Substitutions in a minibinder against a Shewanella DUF2057 domain-containing protein

Target, the Shewanella DUF2057 domain-containing protein: MNIIMMNSFSVKMLLTSTTVGLTLLFGMPAQASSITVPDSMIVETVNGQNVSIKNTIGLSHGQQLVEINYSDLFQDNADDSGHWVRSESLYLTLEVAENQRYELATPDIYSAEDAREFLDNPQVTLSVNGQQQKNVALLTQSQLLTQLVLR

Starting minibinder: NNEEDGGGLSSEERRKRNELLMIQINHLLAMLEKRLKKLEKKSKNKTKEDEEEMEFIRAALKKLRKRKKKLQQ

Structure prediction before any mutation:
Amino acid sequence: MNIIMMNSFSVKMLLTSTTVGLTLLFGMPAQASSITVPDSMIVETVNGQNVSIKNTIGLSHGQQLVEINYSDLFQDNADDSGHWVRSESLYLTLEVAENQRYELATPDIYSAEDAREFLDNPQVTLSVNGQQQKNVALLTQSQLLTQLVLR
Amino acid sequence: NNEEDGGGLSSEERRKRNELLMIQINHLLAMLEKRLKKLEKKSKNKTKEDEEEMEFIRAALKKLRKRKKKLQQ
Repeated sequence: MNIIMMNSFSVKMLLTSTTVGLTLLFGMPAQASSITVPDSMIVETVNGQNVSIKNTIGLSHGQQLVEINYSDLFQDNADDSGHWVRSESLYLTLEVAENQRYELATPDIYSAEDAREFLDNPQVTLSVNGQQQKNVALLTQSQLLTQLVLR
Repeated sequence: NNEEDGGGLSSEERRKRNELLMIQINHLLAMLEKRLKKLEKKSKNKTKEDEEEMEFIRAALKKLRKRKKKLQQ
């Protein structure tokens, strides 16, 4: 009885909030596309705007500059405290179409050495709606700056 | 086709490239301006390396602002 009655009150409160929220959602911009990154990566910004810390981030249609940080912990054995490998900012440029699910995947990285090798020339696989498209190079912050200033 | 000023790019390809360049430039401008402001606040304890970084940033900002202006024409 009490649990069912509390759930009924919660549903009424939720429906009231949802109705107001639905009204506000009619005014929201259409961000129907997304990008998902592996657990070793965090999306920091999209077009210079901070985003929530989640593996899947909504993307607007058009040209998008996605800032990504790599961070992972590797252990040589069970008694080791581990070795963190972290990157500077890495950048993906992506022309985002409407209603697409983009996914990034790293190669197999099993050790700190593998991770450092990956970060020397970071290549990821880009998939769209579950279909692999191509390998994409991520630009480091230094590479992006050099590309725009010296060219 | 209508690609003449883009060195072989179509008008649509040039528009997309310029859109991306503007996004990249604005991001780098914001980042470098923030970094420069932080270094300027260190004014009394600046190392030689700090001063070299500030000079580099000022030169980069000047070039990025010039490139931005050209894209806006």

All structures and effects described here are computed predictions, not measurements.

Trial 1. L20Y/I23V/F56I alters both binder helices. On the first, Leu20 touches the target's strand residues Gln63 and Thr93, and Ile23 meets its Asn47, Gln63 and Leu65; on the second, Phe56 rests against target Leu145. The variant is predicted to bind far more weakly. It has no reliable placement, so the starting design remains the current lead.

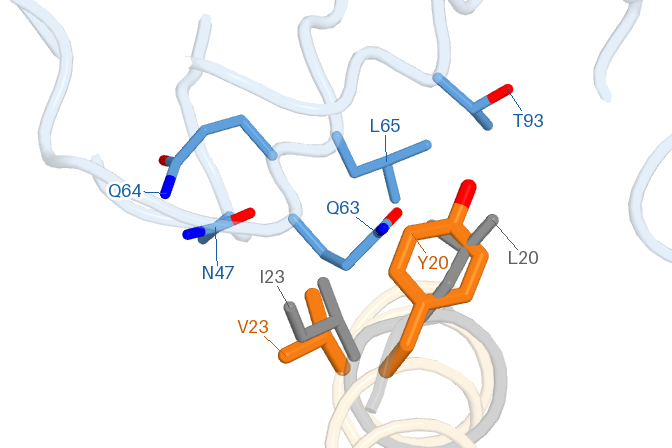
L20Y/I23V near target Gln63, Leu65 and Thr93, with old side chains gray, new ones orange and target residues blue. Only one of the repeated predictions is pictured each time, with dashes for its possible hydrogen bonds; only those that persist from model to model count as bonds in the text.

Trial 2. I23D/L28Y/K63P replaces Ile23, Leu28, which lies against the target's helical Leu144, Leu145 and Leu148, and Lys63, which grazes target Val149 and Leu150. It comes out far behind in the prediction, with an uncertain binding mode. Charge beside target Leu65, a bulky ring among leucines and a helix-breaking proline are all plausible causes.

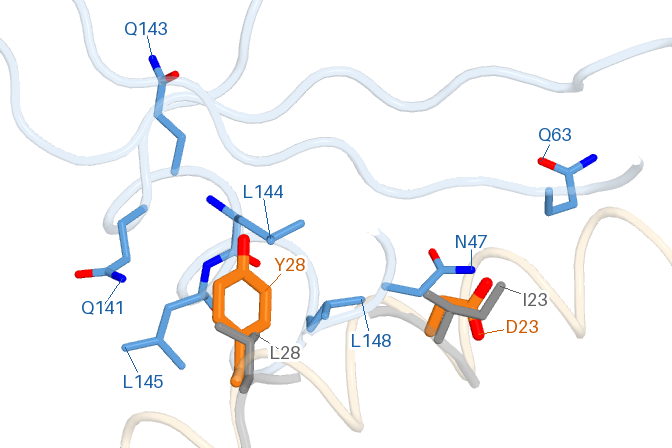
I23D/L28Y overlaid on the earlier pose, near target Asn47, Gln63 and Leu145.

Trial 3. K63R/L64M/R67L changes the second helix at Lys63, at Leu64, which contacts target Leu148 and Val149, and at Arg67, which hydrogen-bonds to the Leu148 backbone. The set underperforms badly in silico. Arg63 bonds to the target's Val149 backbone and Met64 shifts to Leu145, but Leu67 cannot supply the old hydrogen bond and binder Leu28 loses Leu148. A looser hold on that leucine may explain the drop.

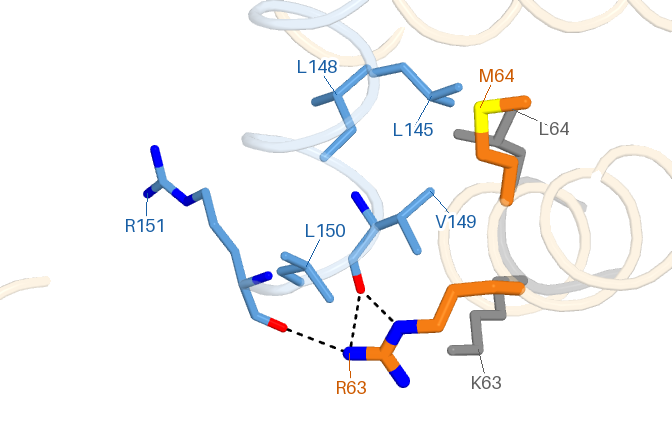
K63R/L64M near target Leu145, Leu148 and Val149.

Trial 4. I25L/M31K/L64Q replaces Ile25, which skims target Leu148, Met31, which leans on target Gln141, and Leu64. It is predicted to diminish binding sharply, and no dependable complex emerges. Polar side chains at 31 and 64 may suit the largely nonpolar face of the target helix poorly.

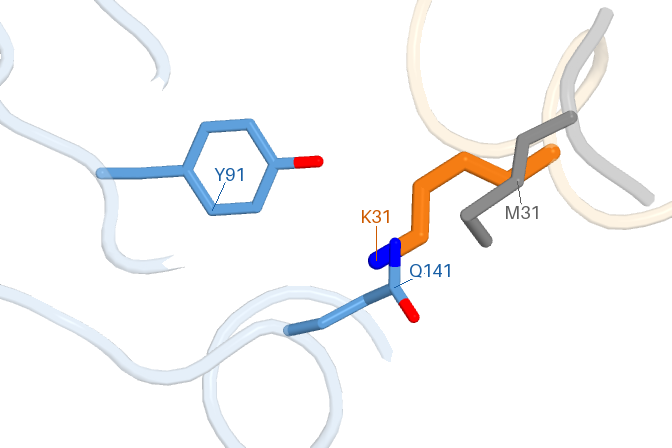
M31K overlaid on the earlier pose, near target Tyr91 and Gln141.

Trial 5. K16M/I25R/L28Y changes Lys16, the salt-bridge partner of target Glu95, along with Ile25 and Leu28, both beside target Leu148. The prediction puts it far behind and leaves its position unresolved. Methionine cannot form the salt bridge, and arginine and tyrosine may crowd the target's leucines.

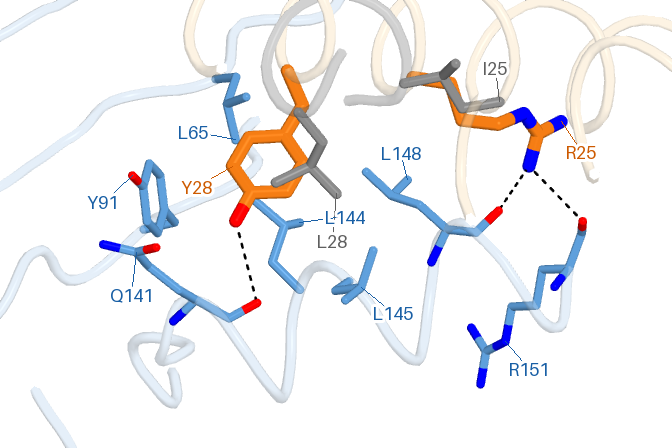
I25R/L28Y near target Leu144, Leu145 and Leu148.

Trial 6. E19R/L28Q/F56R substitutes Glu19, which contacts target Gln63, and the two binder residues resting on target Leu145, Leu28 and Phe56. Much weaker binding is predicted, without a trustworthy arrangement. The likely cost is polar groups where hydrophobic ones had covered the target helix.

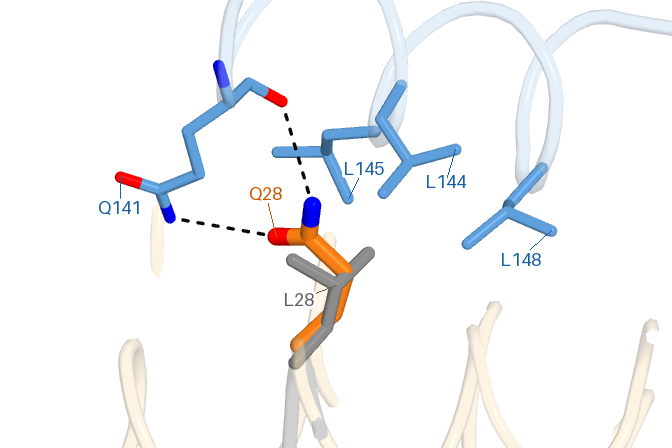
L28Q near target Leu144, Leu145 and Leu148.

Trial 7. E19D/Q24D/R67N shortens Glu19, Arg67 and Gln24, the last of which spans the target's strand residue Leu65 and helix residue Leu144. This variant greatly underperforms in silico and docks uncertainly. The shorter side chains may fail to reach their partners, and aspartate is also a poor helix former.

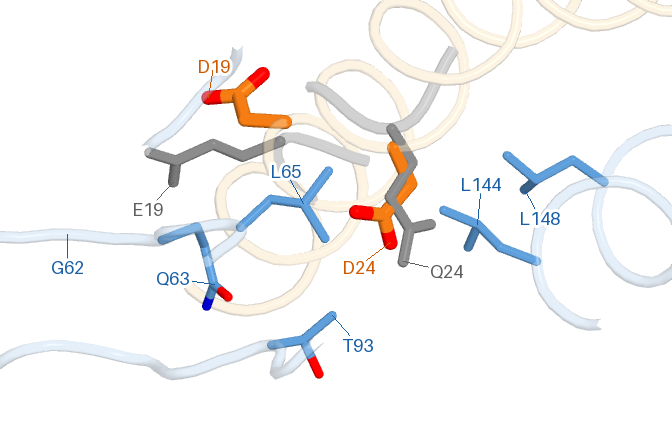
E19D/Q24D overlaid on the earlier pose, near target Gln63, Leu65 and Leu144.

Trial 8. Q24G/L28W/A60F changes Gln24 and Leu28, both touching target Leu144, and Ala60, which only brushes target Leu145 and Val149. It falls far behind in the prediction, with no convincing fit. Glycine removes a contacting side chain, while the large, rigid rings may be hard to accommodate against the target helix.

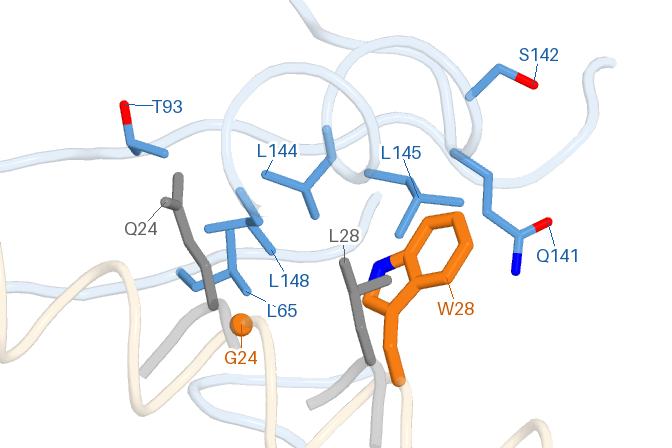
Q24G/L28W near target Leu65, Leu144 and Leu148.

Trial 9. K16E/I25R/K63R reverses the charge of Lys16, opposite target Glu95, and puts arginine at the lightly engaged Ile25 and Lys63. The combination is predicted to diminish binding greatly, and its placement is unreliable. Repulsion from Glu95 is a reasonable suspect, though both arginines have also appeared in earlier losing sets.

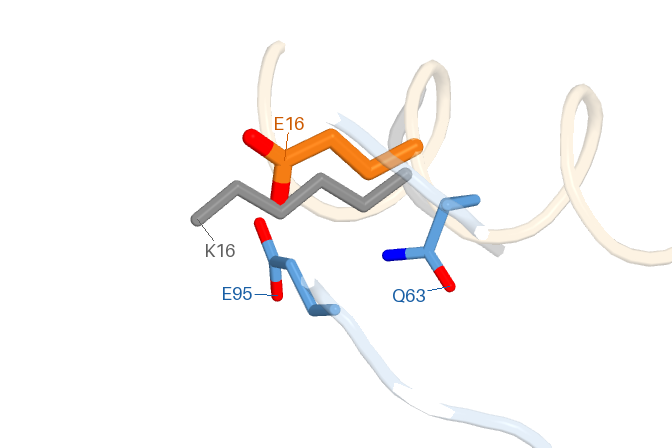
K16E near target Gln63 and Glu95.

Trial 10. G6D/Q24E/L28M changes Gly6, which has no lasting target contact, Gln24, between target Leu65 and Leu144, and Leu28, on the target's helical leucines. The variant is predicted to bind more tightly and becomes the current lead, carrying all three substitutions forward. Asp6 stays unengaged, Glu24 adds Leu148 to its partners, and Met28 keeps the leucine contacts. Binder Ile25, Leu32 and Arg67 now settle against target Leu148, Leu145 and Arg151, respectively. Flexible, nonpolar methionine may allow closer seating than the rings or glutamine tried at 28, but its share of the gain is not isolated.

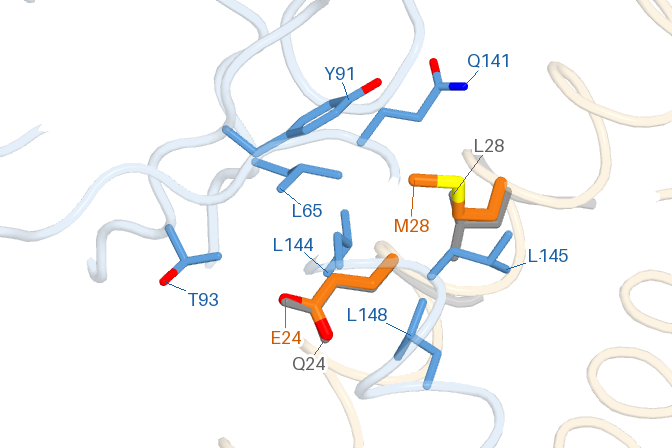
Q24E/L28M near target Leu65, Leu144, Leu145 and Leu148.

Trial 11. I25T/K63M/L64M replaces Ile25, Lys63 and Leu64, which in the current lead together cover target Leu148 and Val149. It underperforms severely in silico and cannot be placed with confidence. Threonine offers less nonpolar surface, and Met64 figures in another large loss, hinting that shape matters there as well as hydrophobicity.

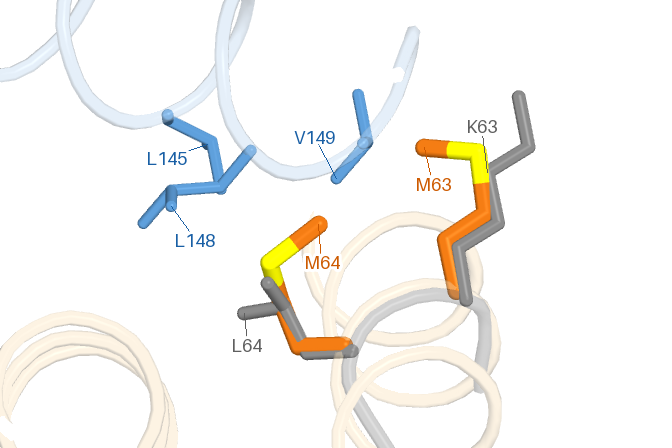
K63M/L64M overlaid on the earlier pose, near target Leu148 and Val149.

Trial 12. E19Y/I23T/L64H alters Glu19 and Ile23, both against target Gln63, and Leu64, against target Leu148 and Val149. Predicted binding is far weaker, and the pose is doubtful. Threonine and histidine bring polarity to hydrophobic contacts on the target's strand and helix, possibly loosening both.

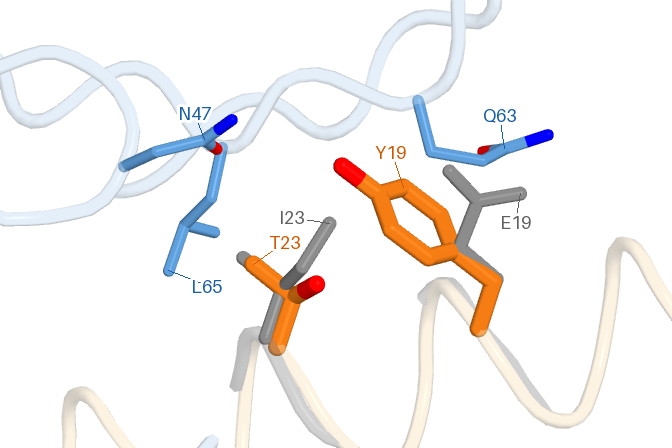
E19Y/I23T overlaid on the earlier pose, near target Asn47, Gln63 and Leu65.

Trial 13. L20V/F56Y/R67K changes Leu20, on target Gln63 and Thr93, Phe56, on target Leu145, and Arg67, which bonds to the target's Leu148 backbone and lies near the like-charged Arg151. It comes out behind in the prediction. Val20 and Tyr56 keep the same partners, while Lys67 bonds to the Arg151 backbone instead. Binder Glu24 gains a hydrogen bond to Thr93, but Lys16 and Ile23 lose their packing with target Glu95 and Asn47, respectively. These small shifts may add up to a poorer fit.

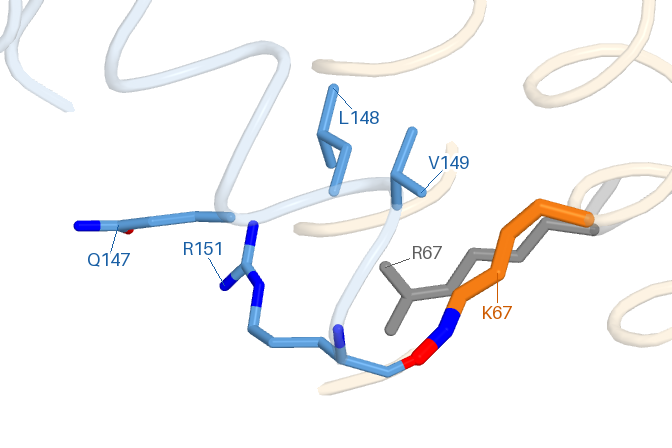
R67K near target Leu148 and Arg151.

Trial 14. E19Y/L20Y/K63S replaces Glu19 and Leu20, which share target Gln63, and Lys63, which rests on target Val149. A steep loss of binding is predicted, with no settled orientation. Adjacent tyrosines may be too bulky for the strand surface, and serine is probably too short to reach Val149.

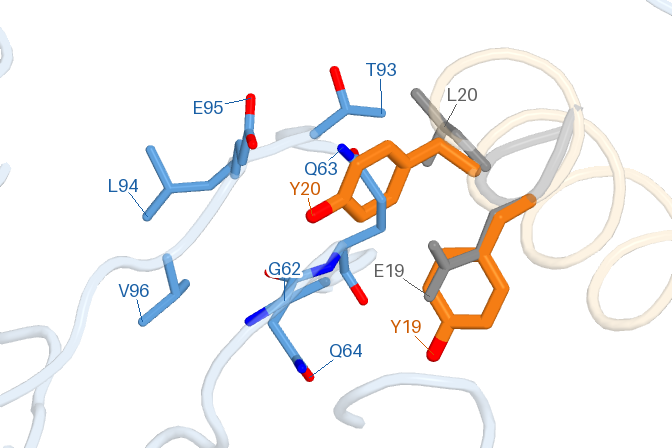
E19Y/L20Y overlaid on the earlier pose, near target Gln63, Thr93 and Glu95.

Trial 15. M31L/A60M/K70R changes Met31, against target Gln141, Ala60, now against target Leu145, and Lys70, which makes no consistent contact. The set outperforms the current lead in silico and replaces it, with all three substitutions retained. Leu31 keeps Gln141, Met60 reaches Val149 as well as Leu145, and Arg70 just grazes target Arg151. Methionine plausibly fills space that alanine leaves open, without the rigidity of phenylalanine, although the other substitutions may contribute.

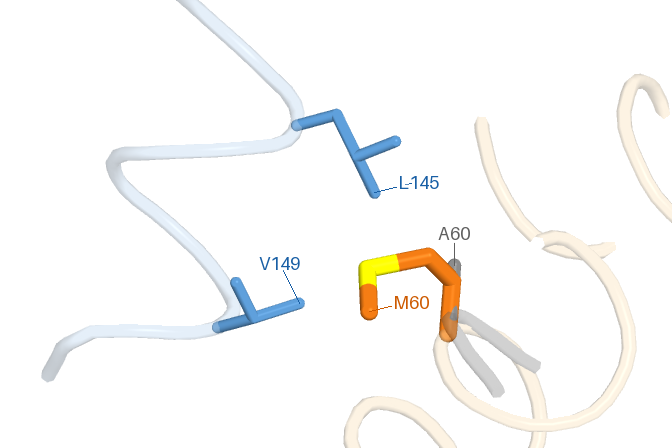
A60M near target Leu145 and Val149.

Trial 16. E24V/H27Y/K63I substitutes Glu24, among target Leu65, Leu144 and Leu148, His27, which touches target Leu65 and hydrogen-bonds to Tyr91, and Lys63, on target Val149. The variant is predicted to bind more weakly. The new residues keep those contacts, Tyr27 adds target Gly48, and binder Glu19 bonds to the Gln63 backbone. However, binder Ile23 loses Leu65, and Met28 loses Gln141 and Leu144, suggesting that the first helix sits less snugly.

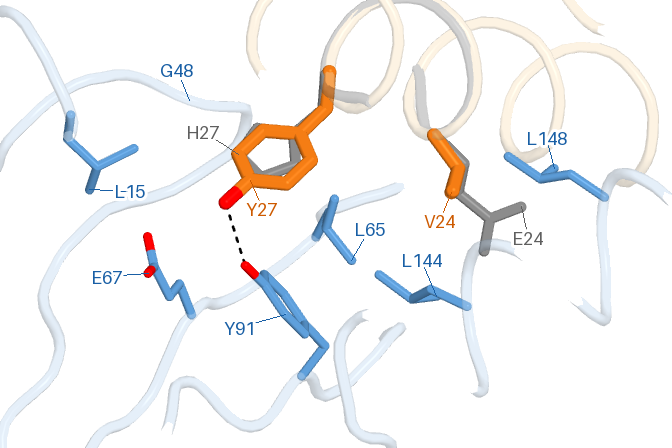
E24V/H27Y near target Leu65, Tyr91 and Leu144, with the old binder overlaid on the new pose.

Trial 17. L31S/F56H/R67E replaces Leu31, on target Gln141, Phe56, on target Leu145, and Arg67, which engages the target's Leu148 backbone and Arg151. It trails far behind in the prediction, with no credible pose. Glutamate might attract Arg151 but cannot donate a hydrogen bond, while serine and histidine give up nonpolar surface.

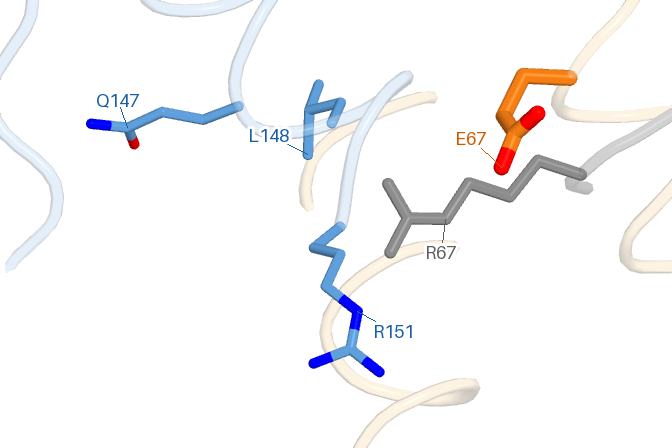
R67E near target Leu148 and Arg151.

The best design is the one from trial 15, carrying G6D/Q24E/L28M/M31L/A60M/K70R. It has a confidently modelled interface and is predicted to bind far more tightly than the start.

Final minibinder: NNEEDDGGLSSEERRKRNELLMIEINHMLALLEKRLKKLEKKSKNKTKEDEEEMEFIRAMLKKLRKRKKRLQQ

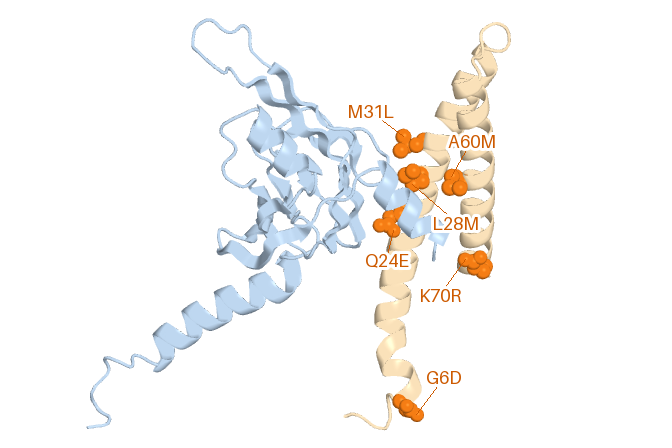
The final complex, with the target pale blue, the binder pale orange and substituted side chains as orange spheres.

The predictions favor a binder that covers the target's helical Leu144, Leu145, Leu148 and Val149 with nonpolar side chains: Ile25, Met28, Phe56, Met60 and Leu64, with Leu31 beside target Gln141. Against the target's strands, they favor aliphatic Leu20 and Ile23, with the long side chain of Glu24 spanning strand and helix. The favored polar anchors are binder Lys16 to Glu95, His27 to Tyr91 and Arg67 to the Leu148 backbone.

The predictions discourage aromatic rings at binder positions 20, 28 and 60, polar residues at 23, 25, 28, 31, 56 and 64, much shorter side chains at 24, and giving up Lys16 or Arg67. Because every trial combines substitutions, these preferences are inferred from patterns and not established for any single position.